# A minibinder against a Spirosoma response regulator

The binder covered a helical surface of a response regulator from Spirosoma, where nonpolar side chains lie among histidines, threonines and charged residues. The 67-residue minibinder met this surface mainly through its first and third helices.

Target sequence: MTASVTTPSTRSDRTFPILIIEDNPEHQVVMSYGLGQRFPQARPVFVQTTSEAVEYMQASSKNEAQAVRLILLDIYLPQPEIGWHLLTVLRHTYPRLPVIAISAYQTIEDVQRAYDLGVHSFIAKPLTTEQWINYFELLRVYWLETVTLPSDNRY

Starting binder: NGEPLTAEEEKELLEEAFEVVKEMIEEYGIETKEEFEEQMAEYAEEEGLSESEIILYKYVFLVVINQ

All structures and changes in binding described here were predicted by computation, and none was observed in an experiment. Each mutant was made from the running best and compared with it.

## The contact faces of helices 1 and 3

With glutamine in place of the binder's Glu10, the modelled interface deteriorated. The glutamate in helix 1 had packed against target Trp84 and Thr88 and hydrogen-bonded to His85. Glutamine kept the bond and the Trp84 contact but left Thr88, while binder Asn66 reached target Gln58. The two side chains are similar in shape, so the negative charge may have mattered.

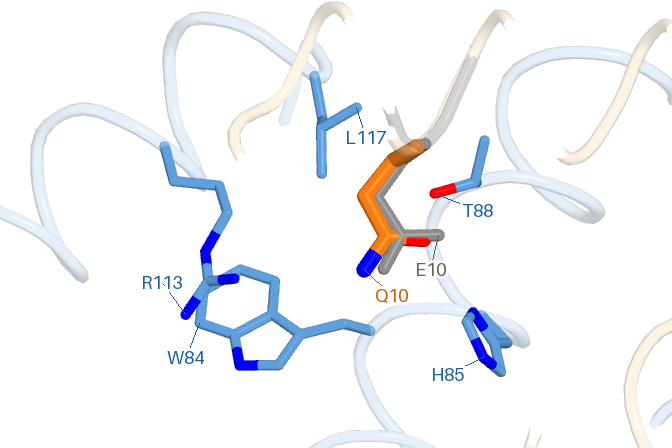
Glutamine in place of binder Glu10 near target Trp84, His85 and Thr88, with the old side chain gray, the new one orange and target residues blue. Dashes in these pictures mark polar contacts in a single prediction; the text goes by what most predictions agree on, which may be fewer bonds.

Histidine in place of Leu62, in helix 3, also made the modelled interface deteriorate. It preserved the leucine's contact with target Val54 and added Glu55, but binder Val63 lost target Thr93. A polar ring was probably a poorer partner for valine than leucine had been.

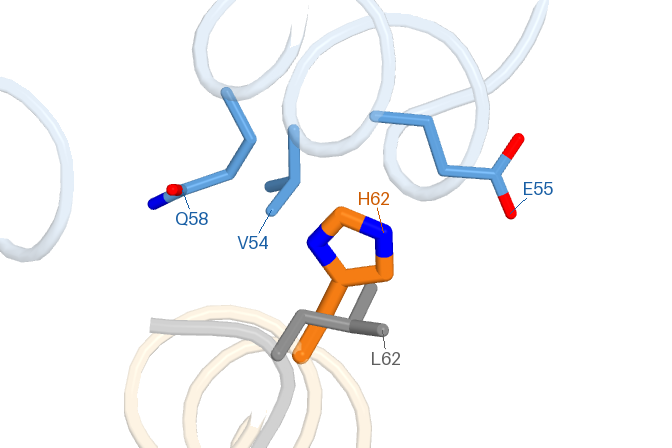
Histidine in place of binder Leu62, beside target Val54, Glu55 and Gln58.

Valine in place of Leu14 improved the modelled interface and was carried forward. Both side chains packed against target Thr88, Val89 and His92. The gains appeared a turn away, where binder Glu10 reached target Leu117 and bonded to the backbone of His85. The shorter side chain may have let helix 1 settle more closely.

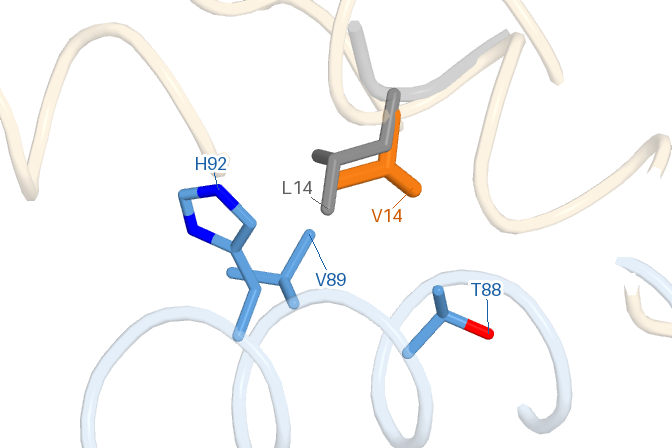
Valine in place of binder Leu14, with target Thr88, Val89 and His92.

## The start of helix 3

The mutant with isoleucine in place of Ser52 showed a deterioration in the modelled interface. Serine had only grazed target Glu81 and His85, whereas isoleucine packed against Glu81. Setting a bulky nonpolar group beside a carboxylate may have cost more than the contact returned.

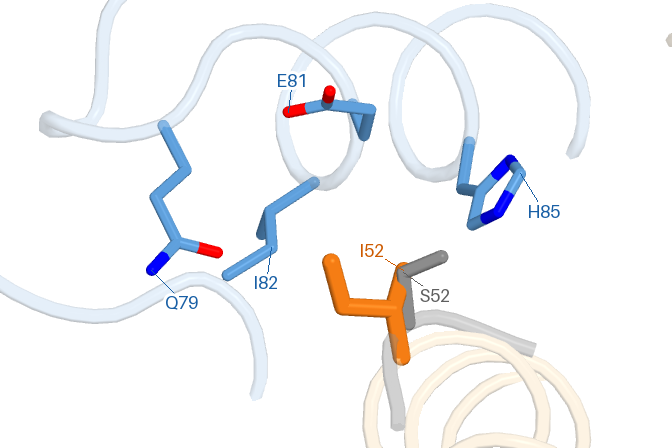
Isoleucine in place of binder Ser52, near target Glu81, Ile82 and His85.

Asparagine in place of Glu53, together with alanine in place of Leu56, improved the modelled interface greatly. Glu53 had hardly reached target His85, but asparagine hydrogen-bonded to it, and alanine still packed against it as leucine had. The backbone of binder Ser52 also bonded to His85, binder Tyr59 bonded to the backbone of target Ile82, and binder Leu62 reached target Glu55, although Glu10 gave up its recent gains.

Less bulk and a neutral polar partner plausibly drew helix 3 toward the histidine, but neither replacement was tested alone. Both joined Val14 in the running best.

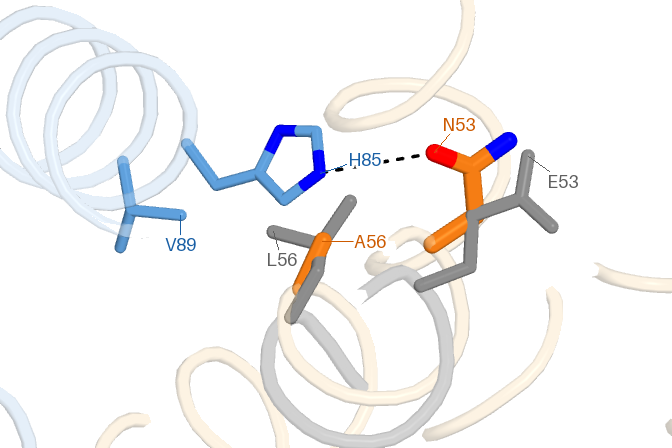
Asparagine in place of binder Glu53 and alanine in place of Leu56, with target His85 and Val89.

## Around target His85 and along helix 1

When methionine stood in place of Glu10 and asparagine in place of Gln67, the modelled interface deteriorated sharply. Methionine retained the packing against target Trp84, His85 and Thr88 but lacked the hydrogen bond to His85. Binder Ser52 lost a bond to that histidine too, and binder Ile55 and Tyr59 lost their contacts with target Ile82. Either residue at position 67 merely brushed target Gln58, making position 10 the likelier, though unproven, cause.

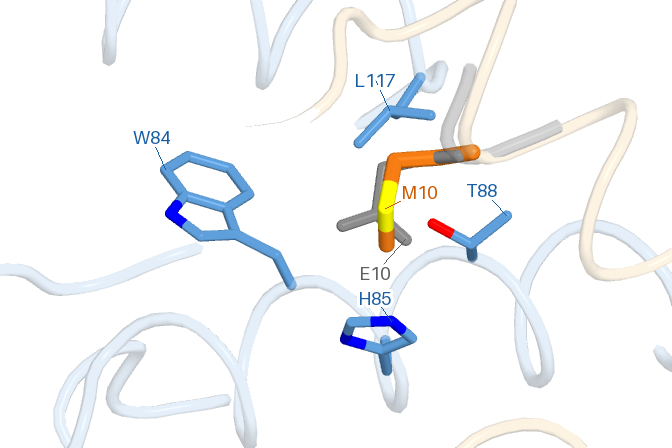
Methionine in place of binder Glu10, among target Trp84, His85, Thr88 and Leu117.

A large deterioration of the modelled interface followed leucine in place of Ile55 and arginine in place of Ala56. The old residues had packed against target Ile82 and His85, respectively, and the mutant could not be placed reliably on the target. A long, charged arginine may have crowded His85, but the leucine's share was unknown.

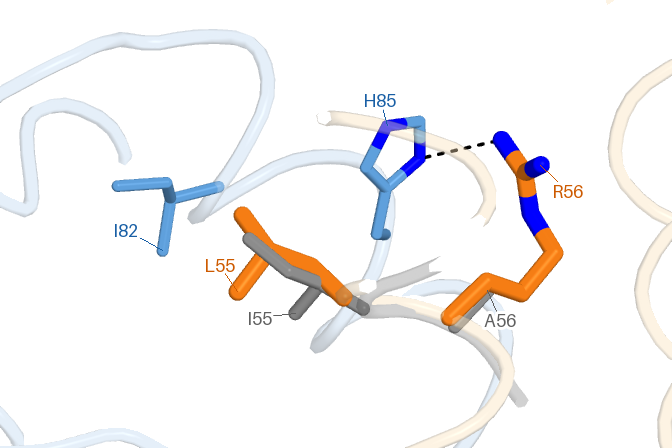
Leucine in place of binder Ile55 and arginine in place of Ala56, with target Ile82 and His85.

Leucine in place of Ala7 caused the modelled interface to deteriorate greatly. Like alanine, it lay against target Asp116 and Leu117. Binder Glu10 gained a hydrogen bond to target Thr88 and a salt bridge to Arg113, but bonds were lost from binder Lys11 to the backbone of target Asp116 and from binder Ser52 to target His85. The added bulk seemed to have shifted the start of helix 1.

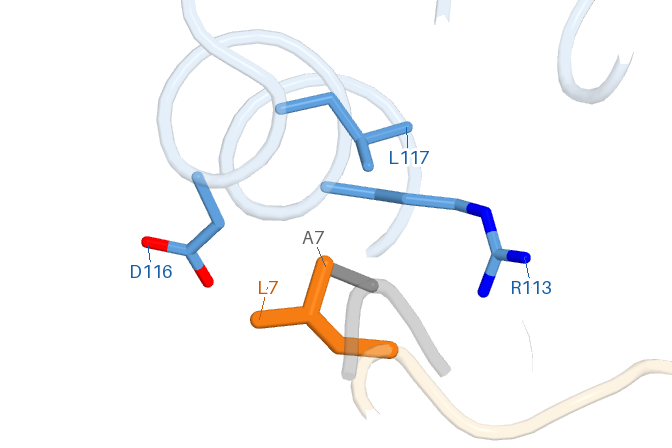
Leucine in place of binder Ala7, beside target Arg113, Asp116 and Leu117.

The modelled interface deteriorated with isoleucine in place of Phe18. Both packed against target His92, though a flat aromatic ring probably suited the histidine better. Farther away, binder Ser52 lost a bond to target His85, and binder Asn66 left target Gln58.

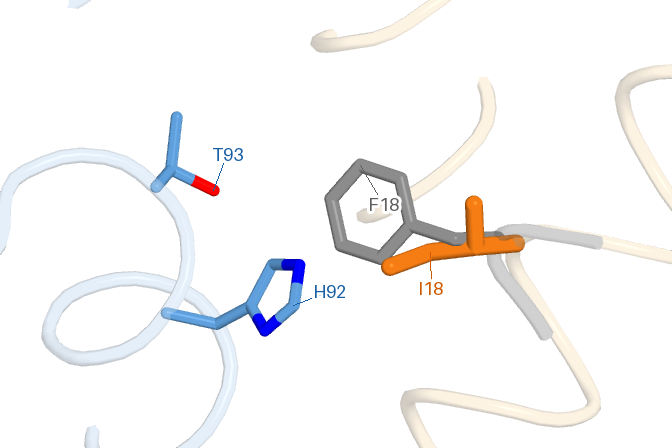
Isoleucine in place of binder Phe18, near target His92 and Thr93.

Isoleucine in place of Glu10, paired with phenylalanine in place of Glu15, made the modelled interface deteriorate severely. No trustworthy arrangement of the complex emerged, so new contacts could not be read. Glu15 had been only marginally in touch with target His92, while Glu10 had bonded to His85, something an isoleucine side chain cannot do. The pair also removed negative charge from the binder, and the effects could not be separated.

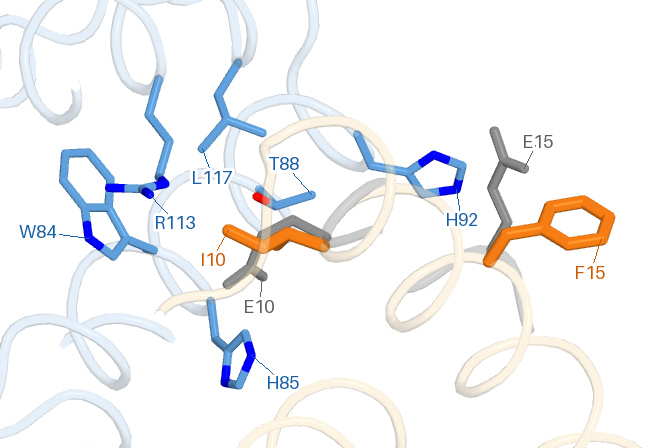
Isoleucine in place of binder Glu10 and phenylalanine in place of Glu15, with target residues including Trp84, His85, Thr88 and His92.

## Target Ile82, His85 and their surroundings

With tyrosine in place of Ile55, the modelled interface improved, and this mutant became the running best. The ring packed against target Ile82, as isoleucine had, perhaps covering it more broadly. Binder Glu10 regained target Leu117, while binder Ser52 lost a hydrogen bond to target His85 but kept the one from its backbone. These contacts only partly explained the gain.

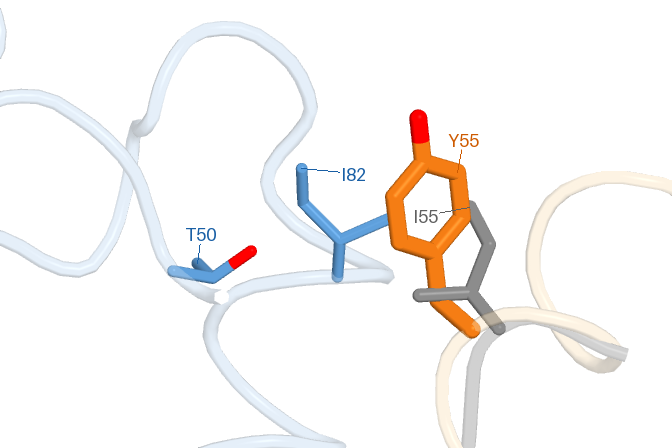
Tyrosine in place of binder Ile55, with target Thr50 and Ile82.

Lysine in place of Glu10 and methionine in place of Leu62 brought a steep deterioration of the modelled interface. The position of this mutant on the target was too uncertain to assign contacts. Lysine reversed the charge of a residue that had bonded to target His85, and methionine replaced a leucine resting on target Ser51, Val54 and Glu55. The reversal was a plausible cause, but it was not isolated.

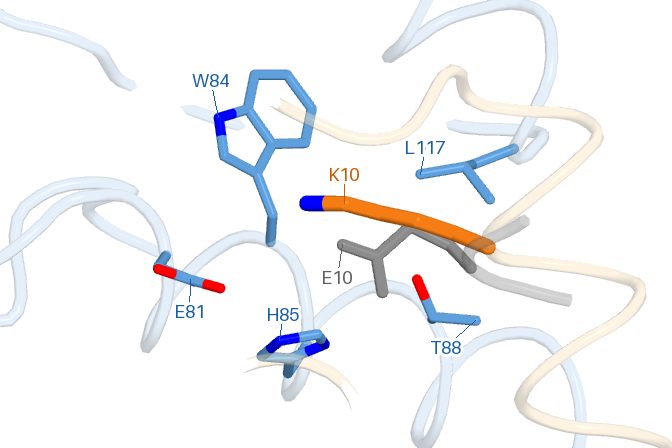
Lysine in place of binder Glu10, near target Glu81, Trp84, His85, Thr88 and Leu117.

Histidine in place of Leu13 led the modelled interface to deteriorate. Leucine had packed against target His85, which the new ring scarcely reached. The loss suggested that this histidine benefited from nonpolar cover as well as hydrogen bonds.

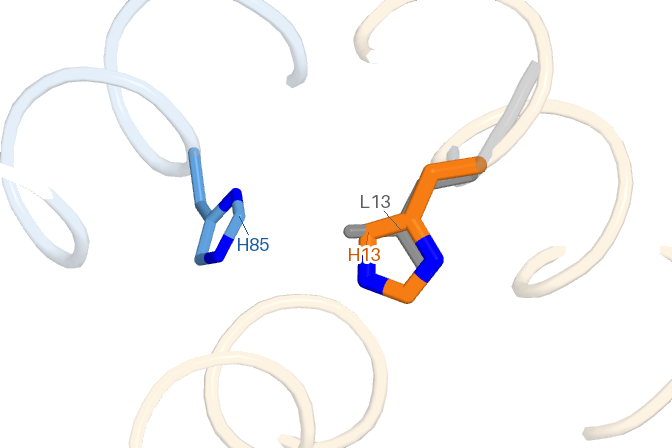
Histidine in place of binder Leu13, beside target His85.

For tyrosine in place of Leu5 combined with valine in place of Glu10, the modelled interface deteriorated greatly. Position 5, in the loop before helix 1, kept its backbone bond to target Arg113. Valine still touched target His85 and Thr88 but lost the hydrogen bond and the packing against Trp84 and Leu117, and binder Val14 left target His92. The visible damage centered on position 10, although the tyrosine may have contributed.

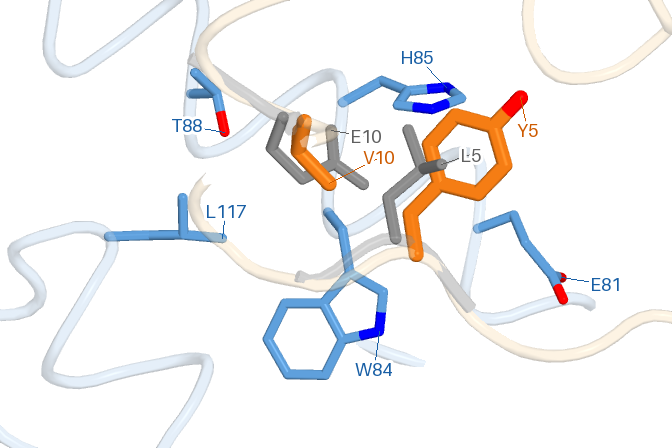
Tyrosine in place of binder Leu5 and valine in place of Glu10, with target residues including Trp84, His85, Thr88 and Leu117.

Asparagine in place of Tyr59 left the modelled interface essentially unchanged. It kept the hydrogen bond to target Thr50 and the packing against Val54 and Val89. Gone were the packing against Thr50, His85 and Leu86, the bond to the Ile82 backbone, and binder Val63's packing against target Gln58. The contacts did not explain why so much loss cost so little. Tyrosine stayed in the running best.

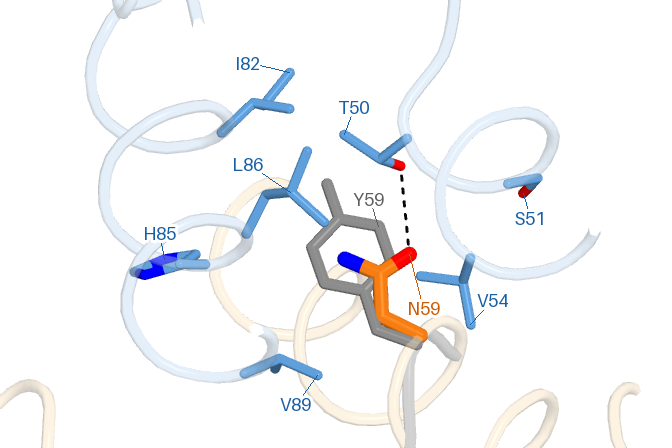
Asparagine in place of binder Tyr59, among target residues including Thr50, Val54, Ile82, Leu86 and Val89.

With histidine in place of Ser52, the modelled interface deteriorated sharply. Serine had bonded to target His85 through its backbone, while the new residue bonded to His85 and packed against it and Glu81. However, binder Asn53 and Ala56 lost their hold on target His85, and binder Glu10 left target Leu117. As with isoleucine here, a larger side chain seemed to gain local contact at the expense of overall fit.

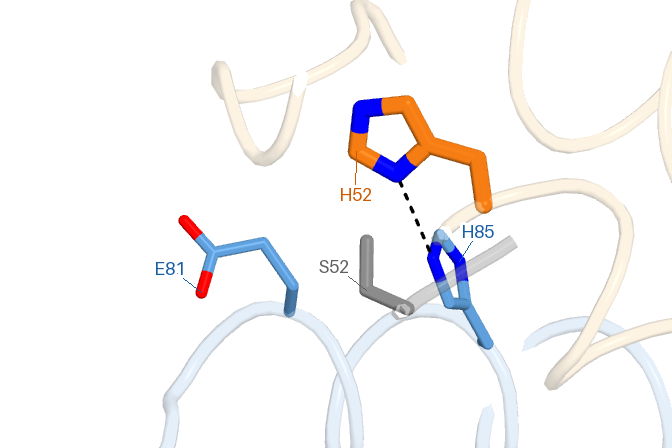
Histidine in place of binder Ser52 near target Glu81 and His85, with the old binder laid onto the new pose.

## What the target surface wanted

The best design overall carried Val14, Asn53, Tyr55 and Ala56. Its modelled interface was greatly improved over the start and was predicted with confidence.

Final binder: NGEPLTAEEEKELVEEAFEVVKEMIEEYGIETKEEFEEQMAEYAEEEGLSESNIYAYKYVFLVVINQ

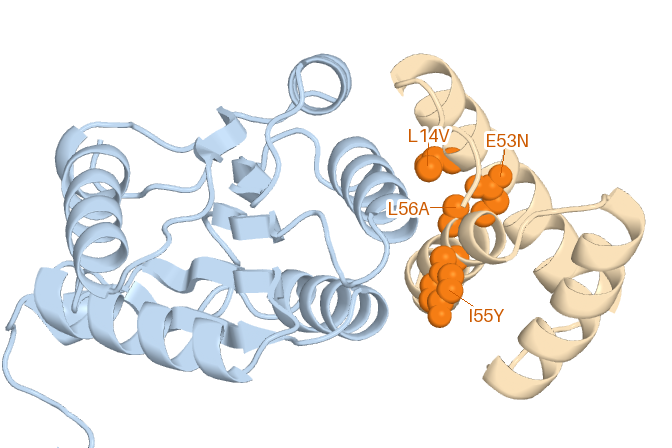
The whole final complex, with the target pale blue, the binder pale orange and side chains that differ from the start as orange spheres.

The predictions favored a binder that closed around target His85 from both helices. Binder Glu10, Asn53 and the backbone of Ser52 supplied hydrogen bonds, while Leu13 and Ala56 supplied nonpolar packing. Asn53 and Ala56 were supported only as a pair. Every mutant lacking Glu10 fared worse, though only glutamine was tested there alone.

Elsewhere, the predictions favored small binder side chains where the chains came close: alanine at 7 against target Asp116 and Leu117, valine at 14 against Thr88 and Val89, and serine at 52. Aromatic rings suited position 18 against target His92 and position 55 against Ile82, and leucine suited position 62 against Val54. Position 59 accepted tyrosine or asparagine, both of which bonded to target Thr50.

The changes to avoid, by these predictions, were removing the carboxylate at 10, adding bulk at 7, 52 and probably 56, trading the ring at 18 for isoleucine, and putting histidine in place of the leucines at 13 or 62.